# A minibinder against a (+)-neomenthol dehydrogenase-like protein

The surface covered by the binder was largely hydrophobic, comprising an exposed β-strand, the helix beside it and the loop at the end of the chain. It belonged to a (+)-neomenthol dehydrogenase-like protein from Pentapetalae, of which the sequence used may represent one domain.

Target sequence: MAETITTPATNRFAVVTGANKGIGLEICRQLASNGVMVVLTARDEKRGIEAVEKLKASGLSDHVVFHQLDVGEPDSIASLADFIKTQFGKLDILV

Starting binder, 67 residues: SIMEFVKEFAKKKGIEPGKYVEVLMFDEEGNPVINLFHRKGDRLVYYIFREKDGKITVEENSIPLNQ

Predicted structure:
Amino acid sequence: MAETITTPATNRFAVVTGANKGIGLEICRQLASNGVMVVLTARDEKRGIEAVEKLKASGLSDHVVFHQLDVGEPDSIASLADFIKTQFGKLDILV
Amino acid sequence: SIMEFVKEFAKKKGIEPGKYVEVLMFDEEGNPVINLFHRKGDRLVYYIFREKDGKITVEENSIPLNQ
Repeated sequence: MAETITTPATNRFAVVTGANKGIGLEICRQLASNGVMVVLTARDEKRGIEAVEKLKASGLSDHVVFHQLDVGEPDSIASLADFIKTQFGKLDILV
Repeated sequence: SIMEFVKEFAKKKGIEPGKYVEVLMFDEEGNPVINLFHRKGDRLVYYIFREKDGKITVEENSIPLNQ
């Protein structure tokens, strides 16, 4: 009976690259508006945080989070992968 | 991996790094789905990469951009 109380499915998430402006930011807005948990990534941390704040101001605070990403830097990619594993439990899907 | 496949695909298509947006999502079974978006003239071109059972498929779409 009550043994089936589970958290809602948390595997509806999206990681968006270069998302601090332009089409990336708009994609984040649309995904978050549809209830998808969005990891907004950008190389520039300040601009990325500003973009997340814009989305929060439009009522999407529960569906967006920032993580820095430089796609040309292996350490940056590894940091994001660890974050995704920690937040969403998606481990070896990226290998 | 699907991530490497997408990188090589973008390279073959001549899509300049920094000129495209990737969206990583997962389907209900946990399989990765990647969308790659880039602007080509007055159109937004995007590719949907799906990986299932070790196979990768690609679907191409485009829509007009409004200014």

All structures and outcomes were computed rather than measured, so every effect on binding should be read as a prediction.

Initially, the binder's first strand paired with the target through backbone hydrogen bonds, from binder Glu22 to target Thr17 and from binder Leu24 to target Val15. Side chains from this strand, the next two strands and the first helix rested against the surrounding surface. Each candidate was made from, and compared with, the best design up to that point, termed the baseline.

## 1. Candidate V23P/M25K/L44I

The predicted verdict on V23P/M25K/L44I was strongly detrimental. In the binder, Val23 had packed against target Val16 and Ile27, Met25 against target Ala14, and third-strand Leu44 against target Ile23. The candidate could not be placed reliably. Proline may have distorted the pairing strand while lysine brought charge into a nonpolar site, although neither effect was isolated.

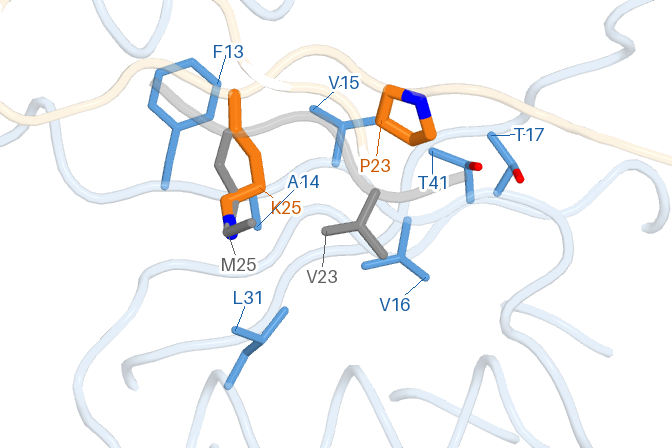
V23P/M25K laid onto the baseline pose near target Ala14, Val16 and Leu31, with old side chains gray, new ones orange and target residues blue. In every panel, a dashed line is a polar contact in that particular model; the text counts only contacts that most of the models share.

## 2. Candidate M25V/F37I

With M25V/F37I, the binder was expected to bind less avidly. Its Met25 and second-strand Phe37 had covered target Ala14 and Ile27, respectively, and no dependable arrangement emerged without them. Both replacements were hydrophobic, suggesting that reach or shape mattered at one or both sites.

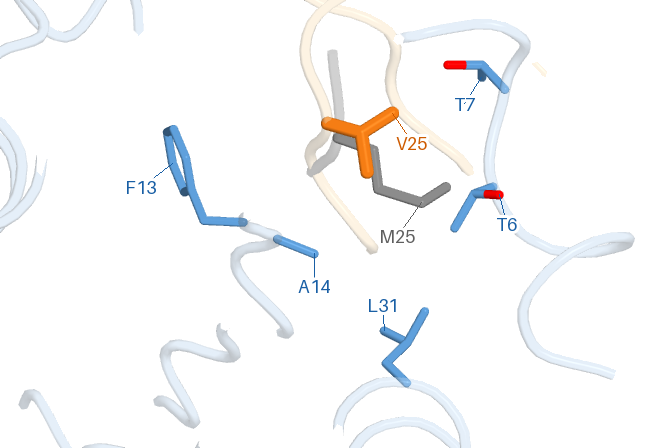
M25V beside target Phe13, Ala14 and Leu31.

## 3. Candidate M3E/V23Y/M25R

Given M3E/V23Y/M25R, the expectation was greatly diminished binding. Binder Met3, in the first helix, had touched target Leu94. It and binder Met25 became charged, while a bulky ring replaced the valine facing target Val16 and Ile27. The binding geometry became uncertain, plausibly through crowding, buried charge or both.

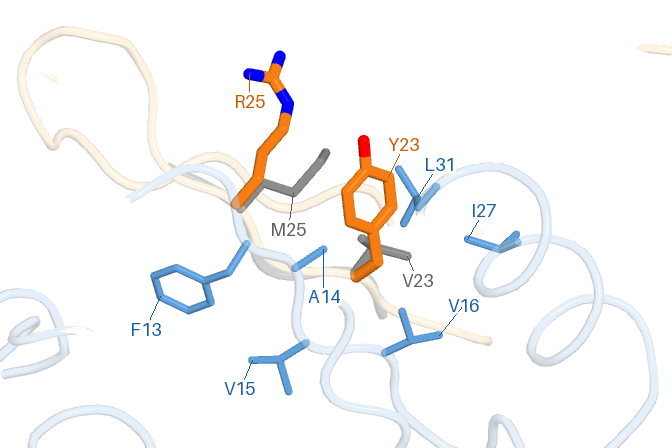
V23Y/M25R superimposed on the baseline pose, with target Ala14, Val16, Ile27 and Leu31.

## 4. Candidate Y20S/E22T/F37K

Y20S/E22T/F37K left predicted binding about as potent as that of the baseline, which was retained. Binder loop residue 20 lost only a glancing contact with target Thr17. Binder Thr22 preserved the hydrogen bonds and packing at that threonine, and binder Lys37 still lay against target Ile27, presumably using its aliphatic stem in place of the ring.

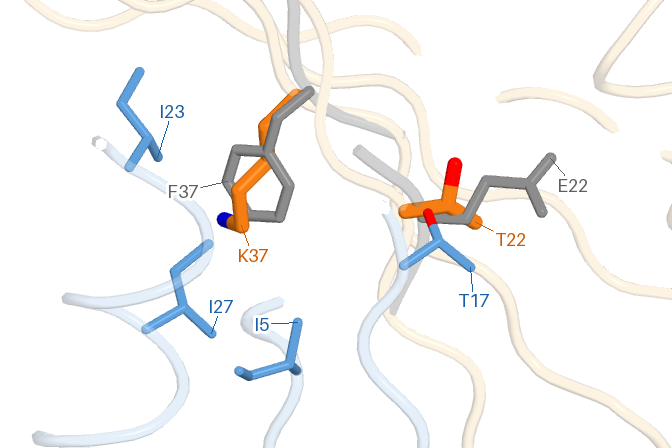
E22T/F37K with target Thr17, Ile23 and Ile27.

## 5. Candidate E22A/R39E

The E22A/R39E variant was computed to be beneficial and became the baseline. Binder Ala22 gave up packing against target Thr17 but kept the backbone hydrogen bonds. On the binder's second strand, Glu39 reached target Ile23, whereas arginine had made no lasting contact. Either the added packing or the removal of charge beside the paired strands could have helped.

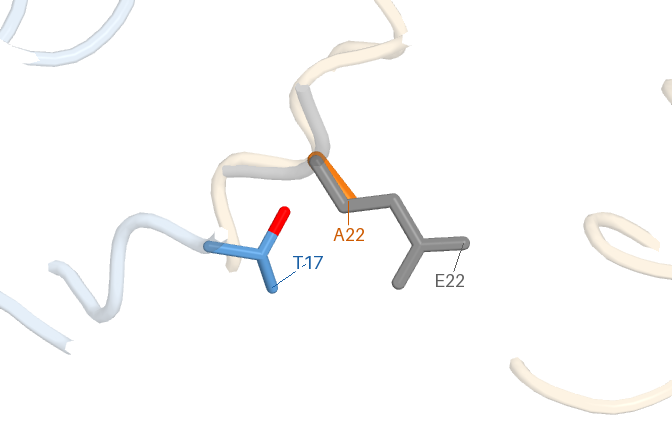
E22A opposite target Thr17.

## 6. Candidate V21F/E39L

With V21F/E39L, much less avid binding was predicted. Binder Val21 had fitted against Ile23 and Gly24 of the target helix, with binder Glu39 also touching that isoleucine. No convincing complex was obtained. Glycine permits a close approach, and phenylalanine was perhaps too large for the space that valine had occupied.

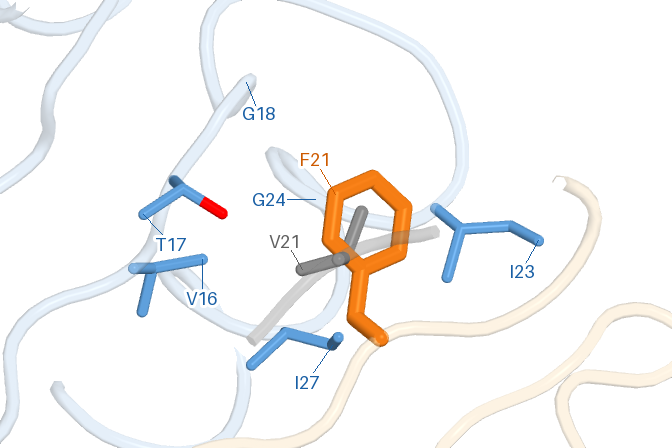
V21F near target Gly18, Ile23, Gly24 and Ile27.

## 7. Candidate K19E/A22D

For K19E/A22D, modelled binding was diminished. Binder loop residue 19 remained out of steady contact. Binder Asp22 maintained the hydrogen bonds to target Thr17 and added packing there, while binder Met3 gained contact with target Leu94 and Val95. These contacts did not explain the decline, though aspartate's poor strand propensity may have contributed.

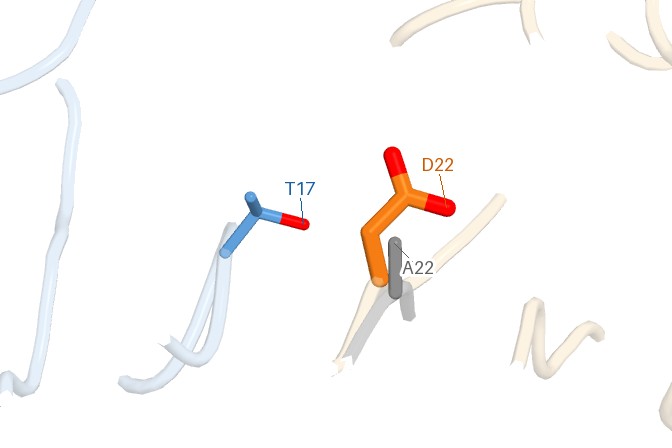
A22D alongside target Thr17.

## 8. Candidate F26D/E39M

F26D/E39M was predicted to render the binder less potent than the baseline. Its first-strand Phe26 had lain against target Phe13, Lys90 and Ile93, whereas aspartate merely grazed target Phe13 and Leu91. Binder Met39 scarcely reached target Ile23. The binder shifted and found new packing at target Thr17, Ile93 and Leu94, apparently too little to offset the losses.

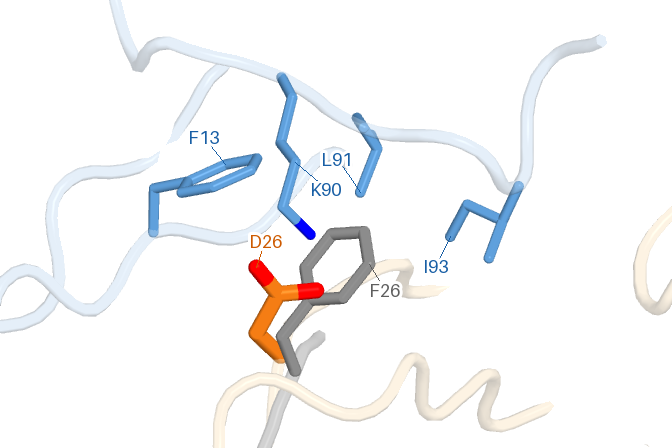
F26D among target Phe13, Lys90, Leu91 and Ile93.

## 9. Candidate M3Y/L24W/G30D

The computed verdict on M3Y/L24W/G30D was detrimental. Binder Trp24 kept the backbone bond and extended its packing from target Ile93 to Val15 and Leu94. On the binder's second strand, Asp30 formed salt bridges with target Arg12 and Lys90, which glycine could not. Binder Tyr3 lost methionine's faint contact with target Ile93. The contacts, mostly gains, left the outcome unexplained.

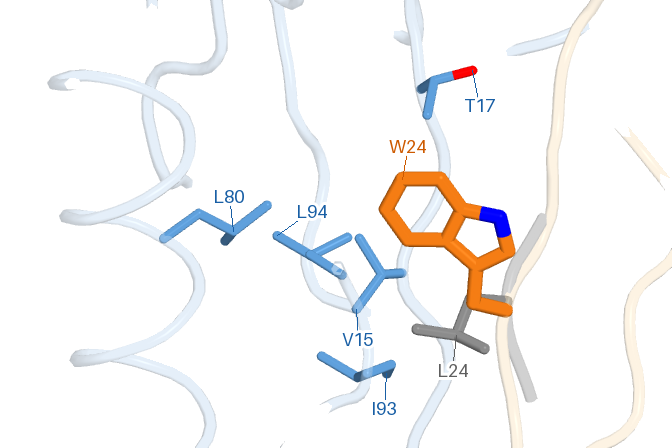
L24W with target Val15, Ile93 and Leu94.

## 10. Candidate V21H/E28Y/E39I

With V21H/E28Y/E39I, the binder was expected to hold the target far less avidly. Its loop residue Glu28 had made no regular contact, but its Val21 and Glu39 had both met the target helix. The candidate had no well-defined placement, possibly because histidine was too large and polar to sit against target Ile23 and Gly24.

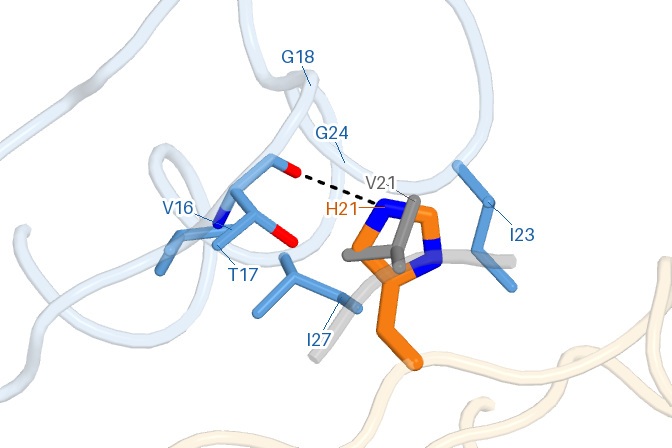
V21H near target Ile23, Gly24 and Ile27.

## 11. Candidate M3F/G18D/I48V

Given M3F/G18D/I48V, predicted binding improved, and all three replacements were carried forward. Binder Phe3 packed against target Leu94, whereas methionine had only brushed target Ile93. Binder positions 18, in a loop, and 48, in the third strand, made no steady contact before or after. The ring's hydrophobic packing was the most direct explanation, although it was not tested alone.

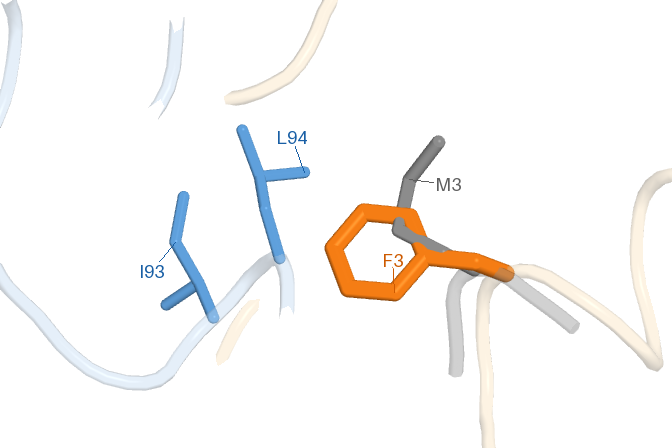
M3F beside target Ile93 and Leu94.

## 12. Candidate L24Y/E28Q/F37W

L24Y/E28Q/F37W gave roughly equal predicted potency, and the baseline stood. Binder Tyr24 added packing against target Val15, Thr17 and Leu94, binder Trp37 remained on target Ile27, and binder Gln28 skimmed target Asn11. As the pose moved, binder Phe26 gained target Lys90 and binder Glu39 lost target Ile23, so gains and losses may have cancelled.

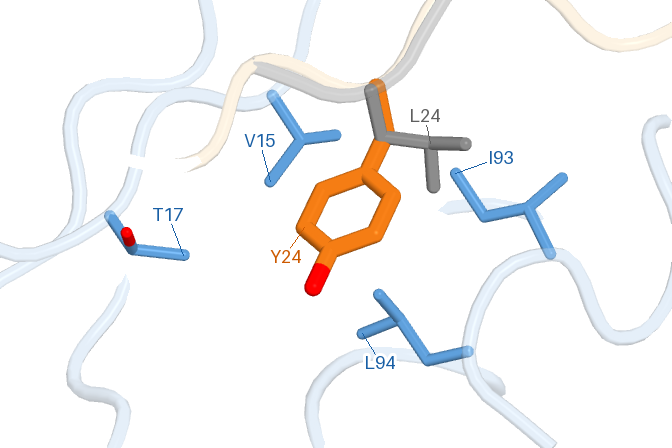
L24Y with target Val15, Thr17, Ile93 and Leu94.

## 13. Candidate V21R/E39I

The V21R/E39I variant was predicted to be severely detrimental. A long, charged side chain replaced the binder's compact valine against target Ile23 and Gly24, and no credible pose resulted. This again suggested limited room at binder position 21. However, every replacement there coincided with a hydrophobic replacement of binder Glu39, so the effects could not be separated.

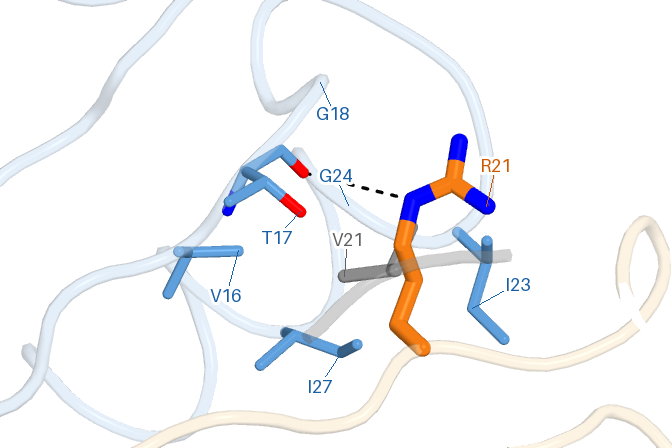
V21R near target Thr17, Ile23 and Gly24.

## 14. Candidate K19E/H38F/I63Q

With K19E/H38F/I63Q, the binder was predicted to bind far more avidly, and it became the baseline. None of these positions, in a loop and the second and fourth strands, touched the target consistently before or after. Elsewhere, binder Ser1, Ile2 and Phe3 gained packing against target Val95, Ile93 and Val71, respectively, while binder Glu39 left target Ile23. The replacements may have acted through the binder's own fold, seating its amino terminus more closely.

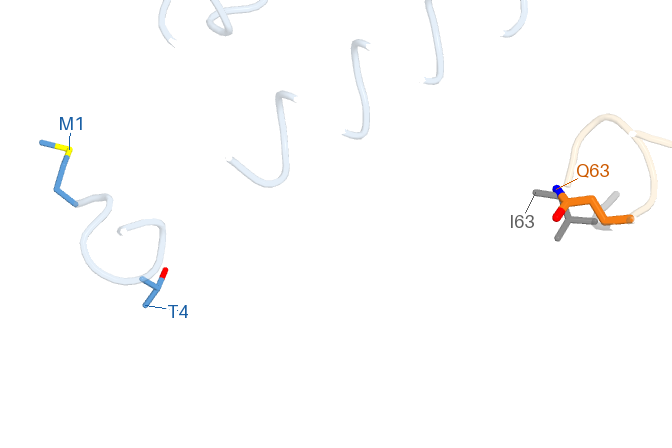
I63Q shown with target Met1 and Thr4.

## 15. Candidate F3E/P17E/I34L

Given F3E/P17E/I34L, sharply diminished binding was expected. Binder Phe3 had packed against target Val71 and Leu94 and made a backbone hydrogen bond to target Ile93, but glutamate did neither. Binder Glu17 only grazed target Val71, where the loop proline had rested, and binder Leu34 lost the second-strand contact with target Ile93. Binder Ser1 and Ile2 also lost packing, consistent with disruption of a hydrophobic cluster.

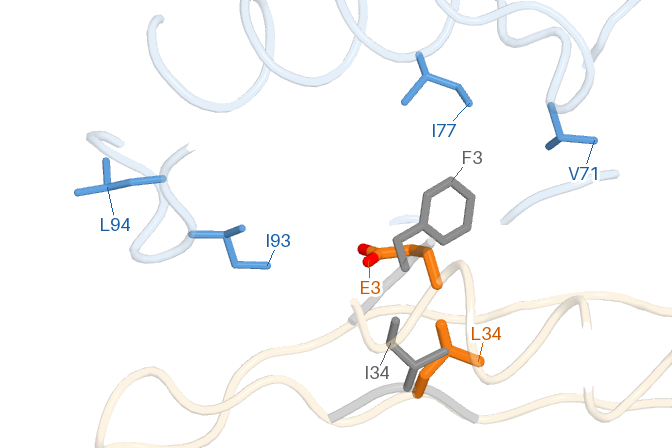
F3E/I34L with target Val71, Ile77, Ile93 and Leu94.

## 16. Candidate L24K/V33I

L24K/V33I rendered the modelled binder far less potent than the baseline. Binder Lys24 kept its bond to target Val15 but exchanged packing against target Ile93 and Leu94 for a hydrogen bond to the former's backbone. Binder Ile33 lost a marginal contact with target Ile93. The pose shifted, costing binder Ile2, Phe3 and Phe26 contacts, and the polar bond seemed a poor substitute for leucine's packing.

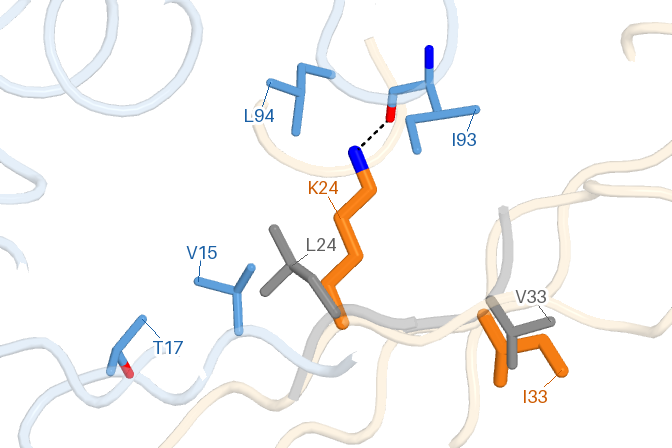
L24K/V33I with target Val15, Ile93 and Leu94.

## 17. Candidate E28D/L44I

For E28D/L44I, the predicted verdict was detrimental. The binder's shorter Asp28 lost a light touch on target Arg12, while its residue 44 still only brushed target Ile23. Binder Ser1 and Ile2 lost their packing, and binder Phe3 its backbone bond. The local contacts did not explain how such conservative replacements disturbed the amino terminus.

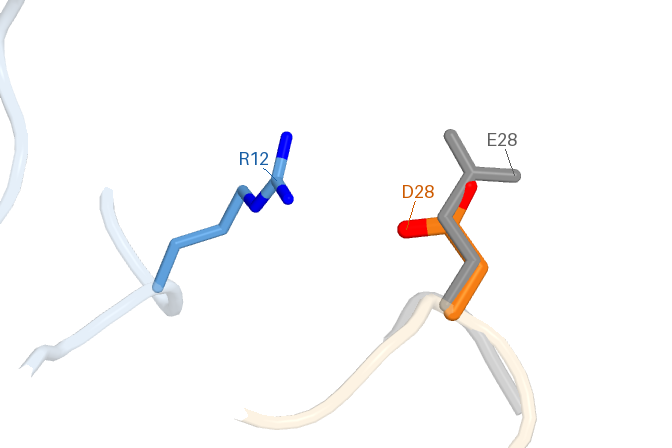
E28D beside target Arg12.

## 18. Candidate K7Y/P32I/V33Y

With K7Y/P32I/V33Y, computed binding was much less avid. In the binder's first helix, Lys7 had donated a hydrogen bond to the backbone of target Val71, which tyrosine did not reproduce. Binder Ile32 retained proline's packing against target Ile93, but binder Tyr33 lost contact. The binder moved and shed packing along its first three residues, perhaps partly because the lysine had tethered the helix.

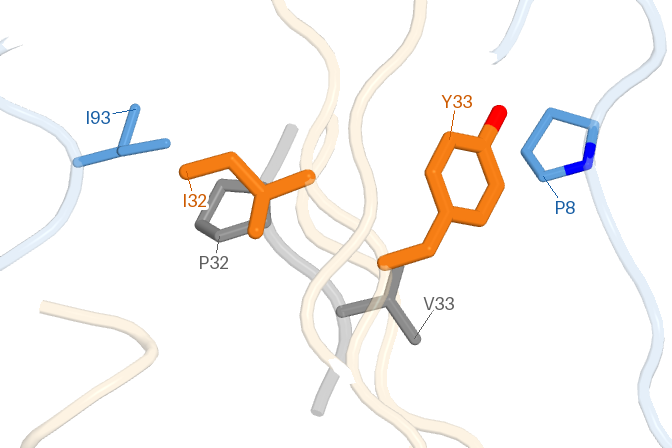
P32I/V33Y with target Pro8 and Ile93.

## 19. Candidate F3E/M25L/I34L

Given F3E/M25L/I34L, predicted binding was greatly diminished. Binder Leu25 preserved contact with target Ala14, but binder Glu3 only skimmed target Val95 and binder Leu34 no longer held target Ile93. Binder Lys7 and Pro17 also released target Val71. The resemblance to candidate 15 implicated the shared F3E/I34L pair, without distinguishing the new charge from the altered branching.

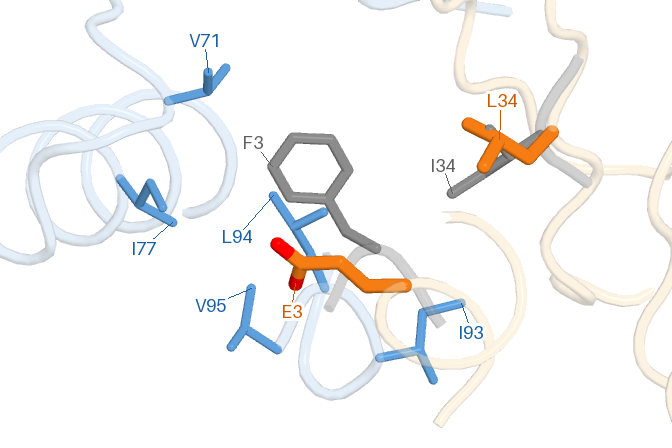
F3E/I34L with target Val71, Ile93, Leu94 and Val95.

## The resulting design and the target's preferences

Candidate 14 was the best overall, with far better predicted binding than the start and a confidently modelled interface. It carried M3F/G18D/K19E/E22A/H38F/R39E/I48V/I63Q.

Final sequence: SIFEFVKEFAKKKGIEPDEYVAVLMFDEEGNPVINLFFEKGDRLVYYVFREKDGKITVEENSQPLNQ

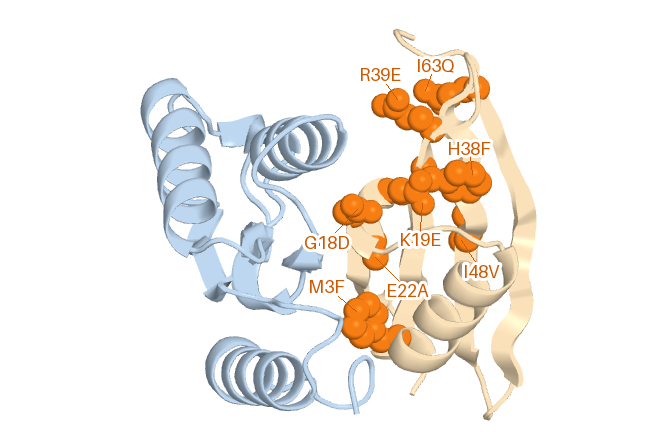
The whole final complex, with the target pale blue, the binder pale orange and side chains that differ from the start as orange spheres.

The predictions favored a binder strand paired with target Val15 and Thr17 and lined with nonpolar side chains. These were compact valines at binder positions 21 and 23 against the target helix, leucine at 24 against target Ile93 and Leu94, methionine at 25 over target Ala14, and phenylalanine at 26 among target Phe13, Lys90 and Ile93. Binder position 22 worked mainly through its backbone, so alanine sufficed. Tyrosine at binder position 24, and lysine or tryptophan at 37, appeared tolerable.

They also favored a hydrophobic cluster around target Val71, Ile93 and Leu94, supplied by binder Ile2, Phe3, Pro17, Pro32 and Ile34 and supported by hydrogen bonds from binder Ser1 and Lys7. Replacements outside the interface accompanied the largest gain and seemed to help position this cluster.

Because replacements always came in groups, individual effects remained inferences. Within that limit, the predictions argued against bulk at binder position 21, proline or tyrosine at 23, aspartate at 22, and charge at 3, 24, 25 or 26, where the target offered mainly nonpolar surface.